Fitting a nanobody to a winged helix-turn-helix protein

How does a binder grip a surface where greasy rings sit among charged and polar groups? Covering the rings is favorable, but any polar group buried along with them gives up water and needs a new partner. That is the problem posed by this site on a winged helix-turn-helix domain-containing protein from Bacteroidales.

The target sequence: MNRNEIGVNAGKVWQLLSNNEKWSYGLLKRKSGLKDKELGAALGWLSRESKIEFDQCDEELYVYLCVNVYIG

The starting nanobody (VHH): EVQLVESGGGVVQPGRSLRLSCAASGFTISDYVMHWVRQAPGKGLEWIGWIFLDGNTNYNPSLKSLVTISRDDSTNTLYLQMNSLRAEDTAIYYCARYDFFGPGGEFDYWGKGTLVTVSS

Here is the predicted structure of the unmutated complex.
């Protein structure tokens, strides 16, 4: 796994998150088709670049984009 | 310097179609995620959709059947096609740039907007 692969996977994850909803880690993994190491690296990259936020609720980690545009 | 200039707005009758343009300068439009966002009178911003670097698109579910985003890389121009316009589509329409590879999670440049009024 290299930097280019992490960037590509980050793009896939970002596209899924772009519906402006919070996603559980499990749902992200299922919909992205990424393994834990690949998804973890993609989320790490997105977090380091200030693209996403995390919300830890007891048994579930939730992820969402920092960009918050009202959807009416 | 980066500029985004929307055009194509105006007064249109309900049921008609309209195509908005966003002319980009100072950067290559296909290197960024480009968004369309609108603001109806007295309302907050409403996200319409984006086009990703690879040309993949995604839309607000409530608008998906009515809008299409496209991009012409040879003219460096973003488009929003709107069909079956309704009175509730009256708004100022903005294009916005998002730097996927850069730091930050916010739009870094916005156009001035173009007003669309749907009125009989």
């Amino acid at each position: 796994m290299n930097r280019n692969e992490i960037g590509v996977n980050a793009g896939k994850v970002w596209q899924l998150l772009s519906n402006n909803e919070k996603w559980s880690y499990g749902l992200l993994k299922r919909k992205s088709g990424l393994k834990d190491k690949e998804l973890g690296a993609a989320l790490g990259w997105l977090s380091r670049e200030s693209k996403i936020e995390f919300d830890q609720c007891d048994e579930e980690l939730y992820v969402y984009l920092c960009v918050n545009v009202y959807i009416g | 310097e980066v500029q985004l200039v929307e055009s194509g707005g105006g007064v249109v009758q309900p049921g008609r179609s309209l195509r908005l343009s966003c002319a980009a300068s100072g950067f290559t439009i296909s290197d960024y995620v480009m968004h369309w966002v609108r603001q109806a009178p007295g309302k907050g911003l409403e996200w319409i959709g984006w086009i990703f670097l690879d040309g993949n698109t995604n839309y607000n579910p409530s608008l998906k059947s009515l809008v299409t985003i496209s991009r012409d890389d040879s003219t460096n121009t973003l488009y929003l096609q709107m069909n079956s316009l309704r009175a509730e589509d009256t708004a100022i329409y903005y294009c916005a740039r998002y730097d996927f590879f850069g730091p930050g999670g916010e739009f870094d440049y916005w156009g001035k907007g173009t007003l669309v009024t749907v009125s009989s």

At the outset, the binder's CDR2 loop lies against the target helix carrying Gly11, Trp14, Gln15 and Ser18. CDR3 reaches from that helix to the target's Trp45 and Lys51, while the framework meets the target's C-terminal tail. Each mutant below makes one change to the working design, the best so far, and is compared with it. All structures and effects on binding are computed rather than measured, reflecting how a structure prediction model judges the interface.

1. Gly105Asn adds a side chain in CDR3, where glycine only grazes target Ser50, Cys66 and Val67. The change is expected to help and enters the working design. Asn105 hydrogen-bonds to the target's Trp14 and Lys51 backbone, and rests against Lys51 and Val67. Nearby, binder Phe100 gains contact with Lys51, while binder Asp99 loses its backbone bond to it. The amide probably supplies polar partners that glycine cannot.

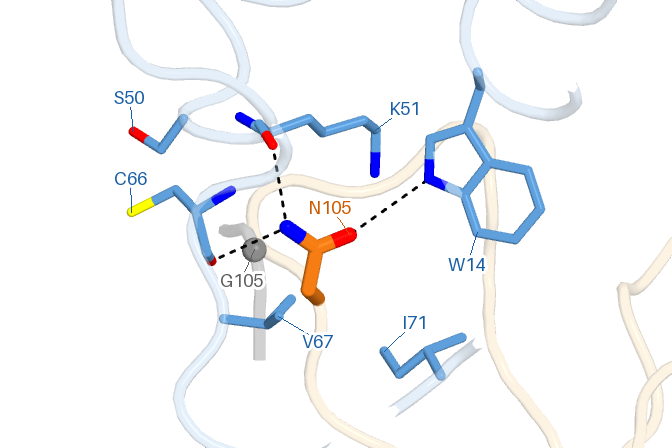
Gly105Asn, with the old residue in gray, the new one in orange, and target residues including Trp14, Lys51 and Val67 in blue. Dashes in these pictures mark polar contacts in a single prediction; the text follows the consensus of the predictions, so the two can differ.

2. Phe52Tyr adds a hydroxyl to a CDR2 ring that lies on target Gly11, Trp14 and Gln15. This mutant ranks far lower. The model cannot place the binder with confidence, so there are no new contacts to read. One possibility is that the ring's tip has neither room nor a partner for a hydroxyl.

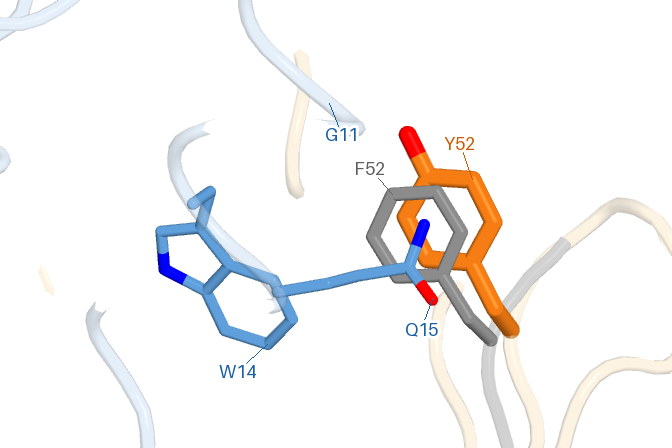
Phe52Tyr beside target Gly11, Trp14 and Gln15.

3. Pro103Tyr replaces a CDR3 proline that just brushes target Glu49 and Lys51. It is predicted to be very harmful, and no reliable complex emerges. Since the proline touches so little, its likely job is to shape the loop between binder Gly102 and Gly104, whose backbones both bond to the target.

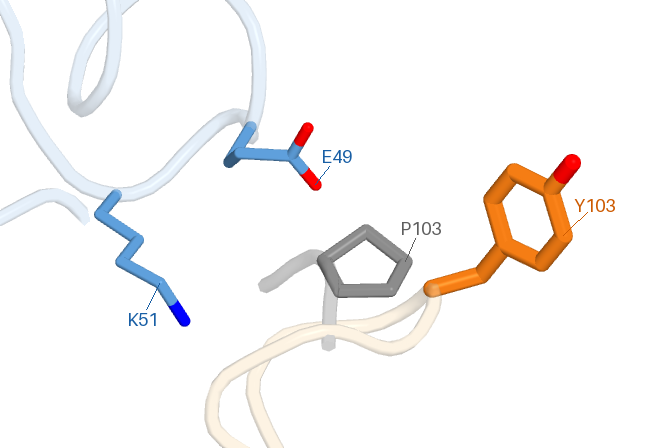
Pro103Tyr laid onto the earlier design's pose, near target Glu49 and Lys51.

4. Phe107Pro alters a CDR3 residue that touches target Val69 in the starting model but has no steady partner in the working design. The mutant ranks far higher and is carried forward. Proline makes no consistent target contact here either, and binder Val33 loses its contact with target Trp14, so contacts do not explain the gain. Proline's restricted backbone may hold CDR3 in a useful shape.

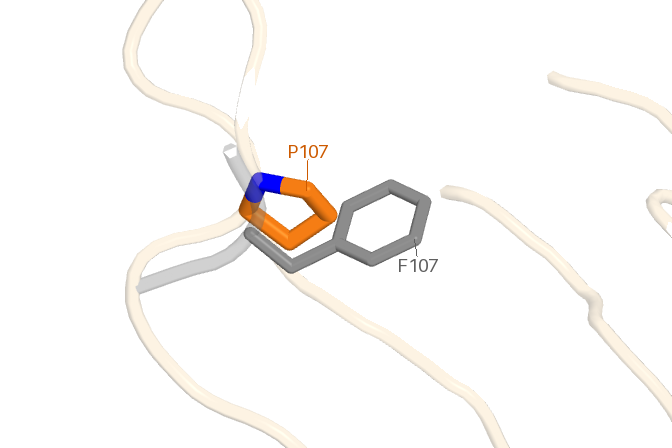
Phe107Pro, with no target residue close enough to be drawn.

5. Trp50Glu puts an acid in CDR2, where tryptophan covers target Trp14, Gln15 and Ser18 and hydrogen-bonds to the serine. The change is expected to hurt badly, and the binder's placement becomes uncertain. Glutamate probably fails to replace the broad ring face, and its charge would be costly to bury against this uncharged patch.

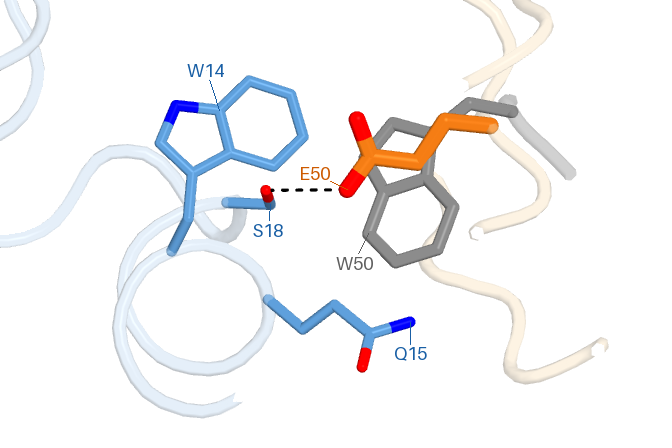
Trp50Glu with target Trp14, Gln15 and Ser18.

6. Asn105His swaps in a ring for the CDR3 amide that bonds to the target's Trp14 and Lys51 backbone. The result ranks much lower. Histidine makes neither bond, instead reaching the backbone of target Ser50 and leaning on Cys66 and Val67. Being polar is apparently not enough when the shape puts the bonding atoms in other places.

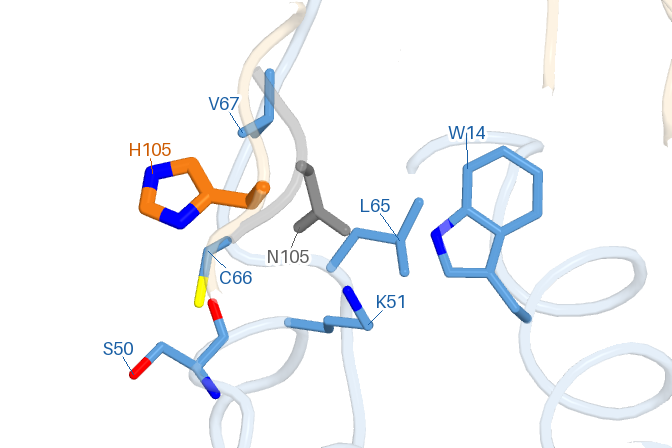
Asn105His among target Trp14, Ser50, Lys51, Cys66 and Val67.

7. Phe52Trp enlarges the CDR2 ring that rests on target Gly11, Trp14 and Gln15. It is predicted to be harmless but no improvement, so Phe52 stays. Tryptophan covers the same three residues. Elsewhere, binder Val37 gains contact with target Tyr70, and binder Asp54 loses a hydrogen bond to target Gln15. Because a larger ring fits, tyrosine's trouble seems to lie in its hydroxyl more than in overall bulk.

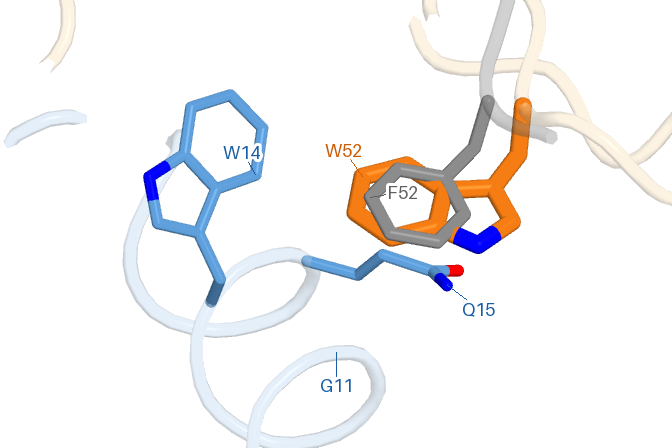
Phe52Trp next to target Gly11, Trp14 and Gln15.

8. Trp50Gln substitutes a neutral amide for the CDR2 ring spanning target Trp14, Gln15 and Ser18. This mutant ranks lower. Glutamine still touches Trp14 and bonds to Ser18, but no longer packs against Gln15 or Ser18. Binder Val33 regains target Trp14, and binder Asn58 bonds to the Gln15 backbone as Asp54 loses its bond to that residue. Keeping the serine bond does not seem to make up for covering less of the helix.

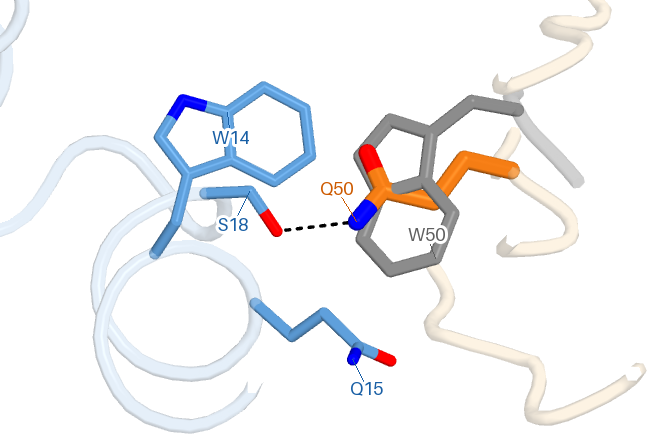
Trp50Gln alongside target Trp14, Gln15 and Ser18.

9. Tyr98His changes a CDR3 residue that sits against target Trp14 and hydrogen-bonds to target Lys51. It is expected to hurt. Histidine keeps the Trp14 contact but not the lysine bond, and the bond from binder Asp54 to target Gln15 also goes. The cost could come from the missing bonds or from setting a smaller, more polar ring against tryptophan.

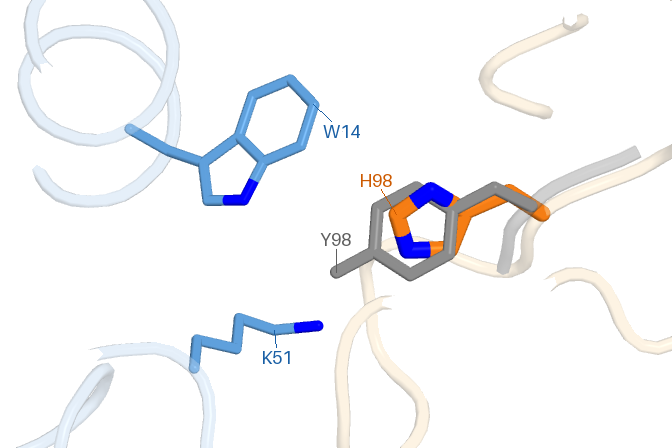
Tyr98His with target Trp14 and Lys51.

10. Gly104Asp adds an acidic side chain to a CDR3 glycine whose backbone bonds to the target's Lys51 and to the backbone of its Glu49. The change is predicted to be very harmful. Aspartate loses both bonds and only skims Lys51, despite their opposite charges. Binder Asn105 also trades its two hydrogen bonds for one to the target's Ser50 backbone. This turn likely depends on glycine's small size or backbone freedom.

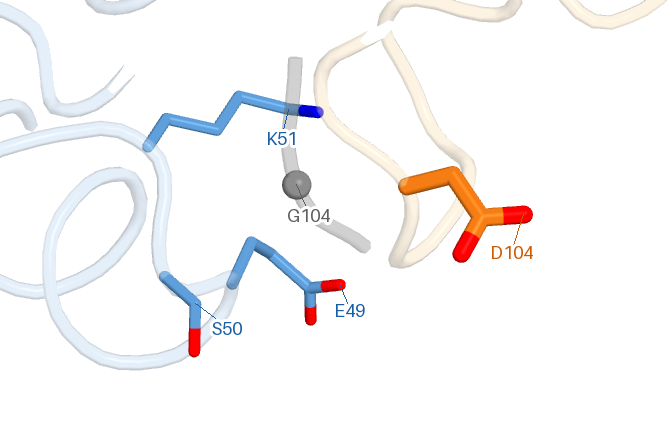
Gly104Asp near target Glu49, Ser50 and Lys51.

11. Asn105Asp turns the CDR3 amide linking the target's Trp14 and Lys51 backbone into an acid of nearly the same shape. The mutant ranks far lower. Both links vanish, as does the bond from binder Asp54 to target Gln15. Aspartate instead lies against target Cys66 and Val67, bonding to the latter's backbone. Asparagine's side chain is neutral and can both donate and accept hydrogen bonds, which may be why a charged acceptor cannot stand in.

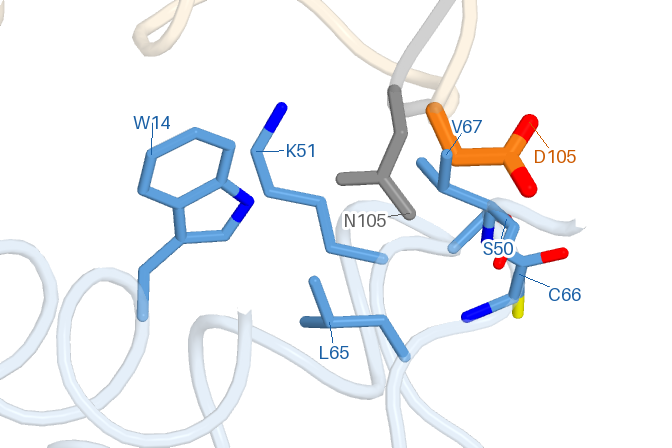
Asn105Asp amid target Trp14, Lys51, Cys66 and Val67.

12. Pro107Leu replaces the CDR3 proline, which has no steady target contact in the working design. It is expected to hurt considerably. Leucine finds no stable partner either, although binder His35 now touches target Tyr70. The contacts offer no explanation, but with both leucine and phenylalanine well behind proline, backbone constraint looks more important than a large greasy side chain.

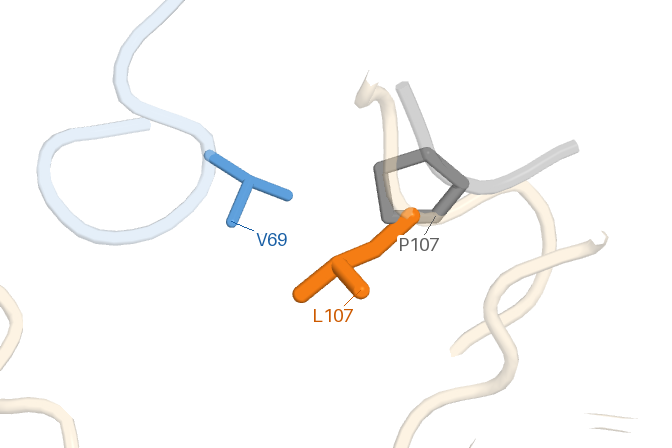
Pro107Leu with target Val69.

13. Tyr98Val puts a short, branched side chain where the CDR3 tyrosine meets target Trp14 and Lys51. The prediction is that this is harmful. Valine holds no consistent contact with the target, and a new one between binder Val37 and target Tyr70 does not compensate. Valine is probably too short to reach Trp14.

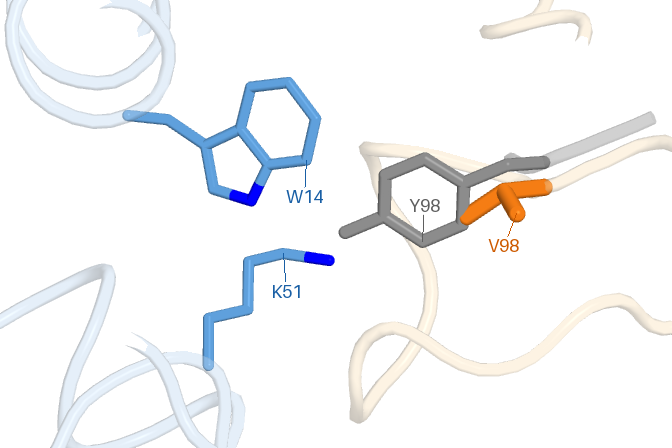
Tyr98Val beside target Trp14 and Lys51.

14. Asn105Phe brings a nonpolar ring to the CDR3 position that bonds to target Trp14 and Lys51 and touches Val67. It ranks far lower, with no trustworthy arrangement of the two proteins. A phenyl ring cannot make the amide's hydrogen bonds, and it may also be too bulky for the space.

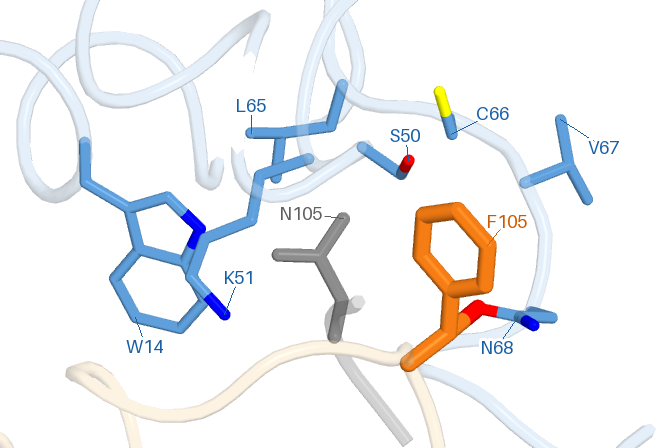
Asn105Phe with target residues including Trp14, Lys51 and Val67.

15. Phe52Met exchanges the CDR2 ring on target Gly11, Trp14 and Gln15 for a flexible nonpolar chain. The change is expected to hurt a great deal, and the model settles on no convincing complex. A glycine in a helix leaves a shallow, flat spot, which a rigid ring plausibly covers better than methionine does.

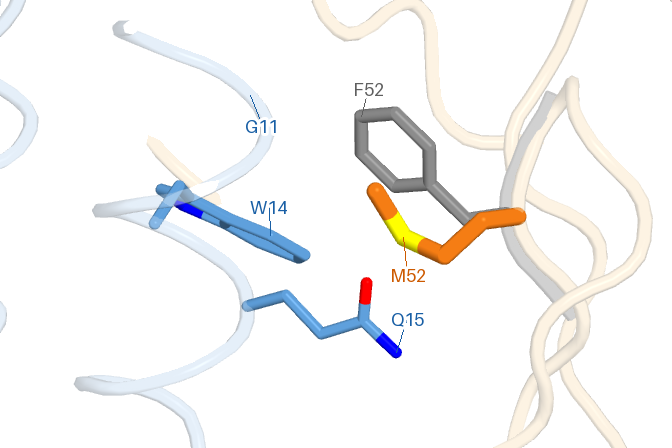
Phe52Met near target Gly11, Trp14 and Gln15.

16. Trp50Tyr places a smaller aromatic where the CDR2 tryptophan covers target Trp14, Gln15 and Ser18. It is predicted to be helpful and joins the working design. Tyrosine keeps all three contacts and the hydrogen bond to Ser18, while binder Asp54 and Asn56 both lose their bonds to target Gln15. The contacts alone do not account for the gain, though tyrosine may combine ring packing and the serine bond with less strain.

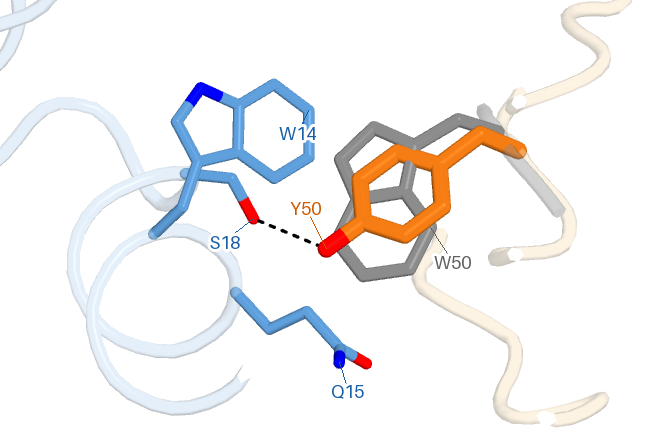
Trp50Tyr next to target Trp14, Gln15 and Ser18.

17. Phe100Asp installs a short acid in place of the CDR3 ring nestled among target Ala10, Gly11, Trp14, Trp45, Leu46 and Lys51. This mutant ranks much lower and cannot be positioned reliably. Aspartate would presumably leave much of this largely nonpolar pocket empty while bringing a charge into it.

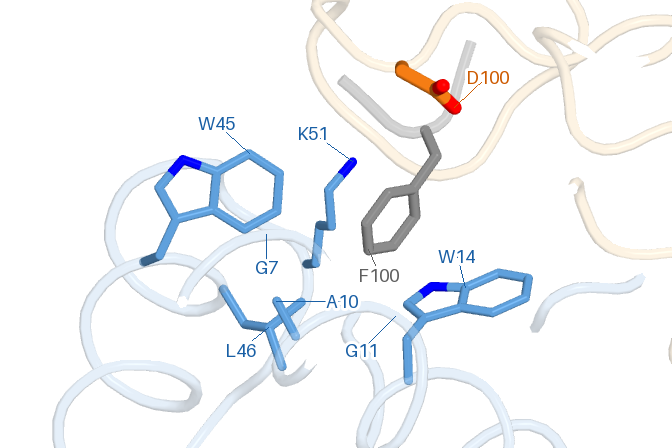
Phe100Asp laid onto the earlier design's pose, with target Ala10, Trp14, Trp45 and Leu46.

18. Phe100Arg gives the same CDR3 position, between target Trp14, Trp45 and Leu46, a long, positive side chain. It too is predicted to be very harmful, leaving no dependable model of the complex. With both charges faring poorly, the pocket appears to prefer a nonpolar occupant. Arginine may also be repelled by target Lys51.

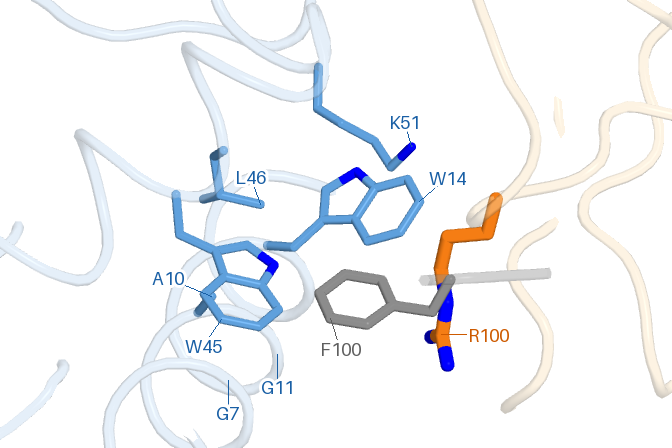
Phe100Arg among target Ala10, Trp14, Trp45, Leu46 and Lys51.

19. Tyr98Phe removes the hydroxyl from the CDR3 tyrosine that rests on target Trp14 and bonds to target Lys51. The mutant ranks about the same, so Tyr98 remains. Phenylalanine keeps the Trp14 contact without the lysine bond. That bond therefore looks dispensable, and histidine and valine more likely fall short because they lack a six-membered, nonpolar ring.

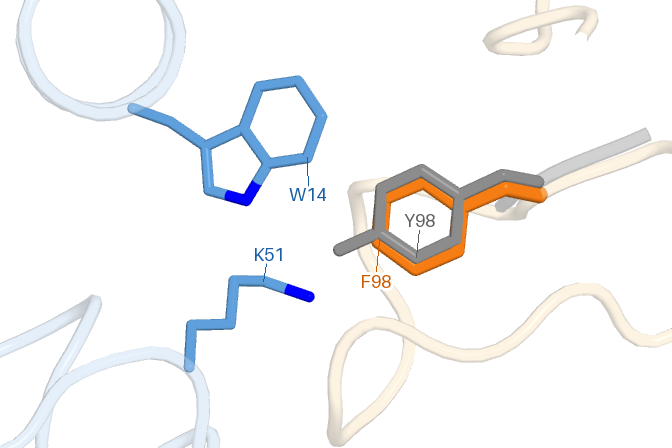
Tyr98Phe alongside target Trp14 and Lys51.

The best design overall carries Trp50Tyr, Gly105Asn and Phe107Pro. It ranks far higher than the start, and its interface is predicted with confidence.

Its sequence: EVQLVESGGGVVQPGRSLRLSCAASGFTISDYVMHWVRQAPGKGLEWIGYIFLDGNTNYNPSLKSLVTISRDDSTNTLYLQMNSLRAEDTAIYYCARYDFFGPGNEPDYWGKGTLVTVSS

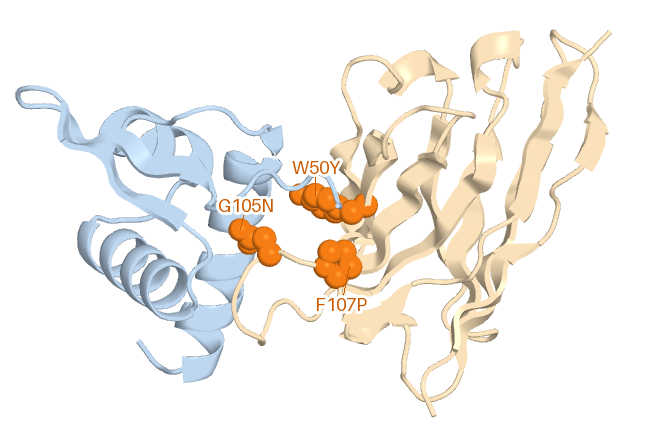
The whole final complex, with the target in pale blue, the binder in pale orange, and the side chains changed by Trp50Tyr, Gly105Asn and Phe107Pro as orange spheres.

So what does this target want from a binder? The predictions favor a cluster of aromatic rings around its Trp14. Binder Phe100 fills the pocket bounded by that residue and target Trp45 and Leu46. Binder position 52 takes phenylalanine or tryptophan over target Gly11, and position 98 takes tyrosine or phenylalanine. At binder position 50, they favor a ring that can also hydrogen-bond to target Ser18, with tyrosine ahead of tryptophan.

Beside those rings, the predictions favor a precisely shaped CDR3: Pro103 in the turn, Gly104 bonding through its backbone to target Glu49 and Lys51, and a small, neutral amide at 105 bridging the target's Trp14 and Lys51 backbone. Proline is strongly preferred at binder position 107, perhaps for its effect on the loop. In the final model it also joins binder framework residues Val37, Leu45 and Trp110 around target Ile71, while binder Trp47 meets target Tyr70, though no mutant tests those framework positions.

The changes to avoid, by these predictions, are charge at binder position 100, acids at 50, 104 or 105, and rings at 105. The same goes for giving up the ring at 50, 52 or 98, using tyrosine at 52 or histidine at 98, and replacing either CDR3 proline with a bulky residue.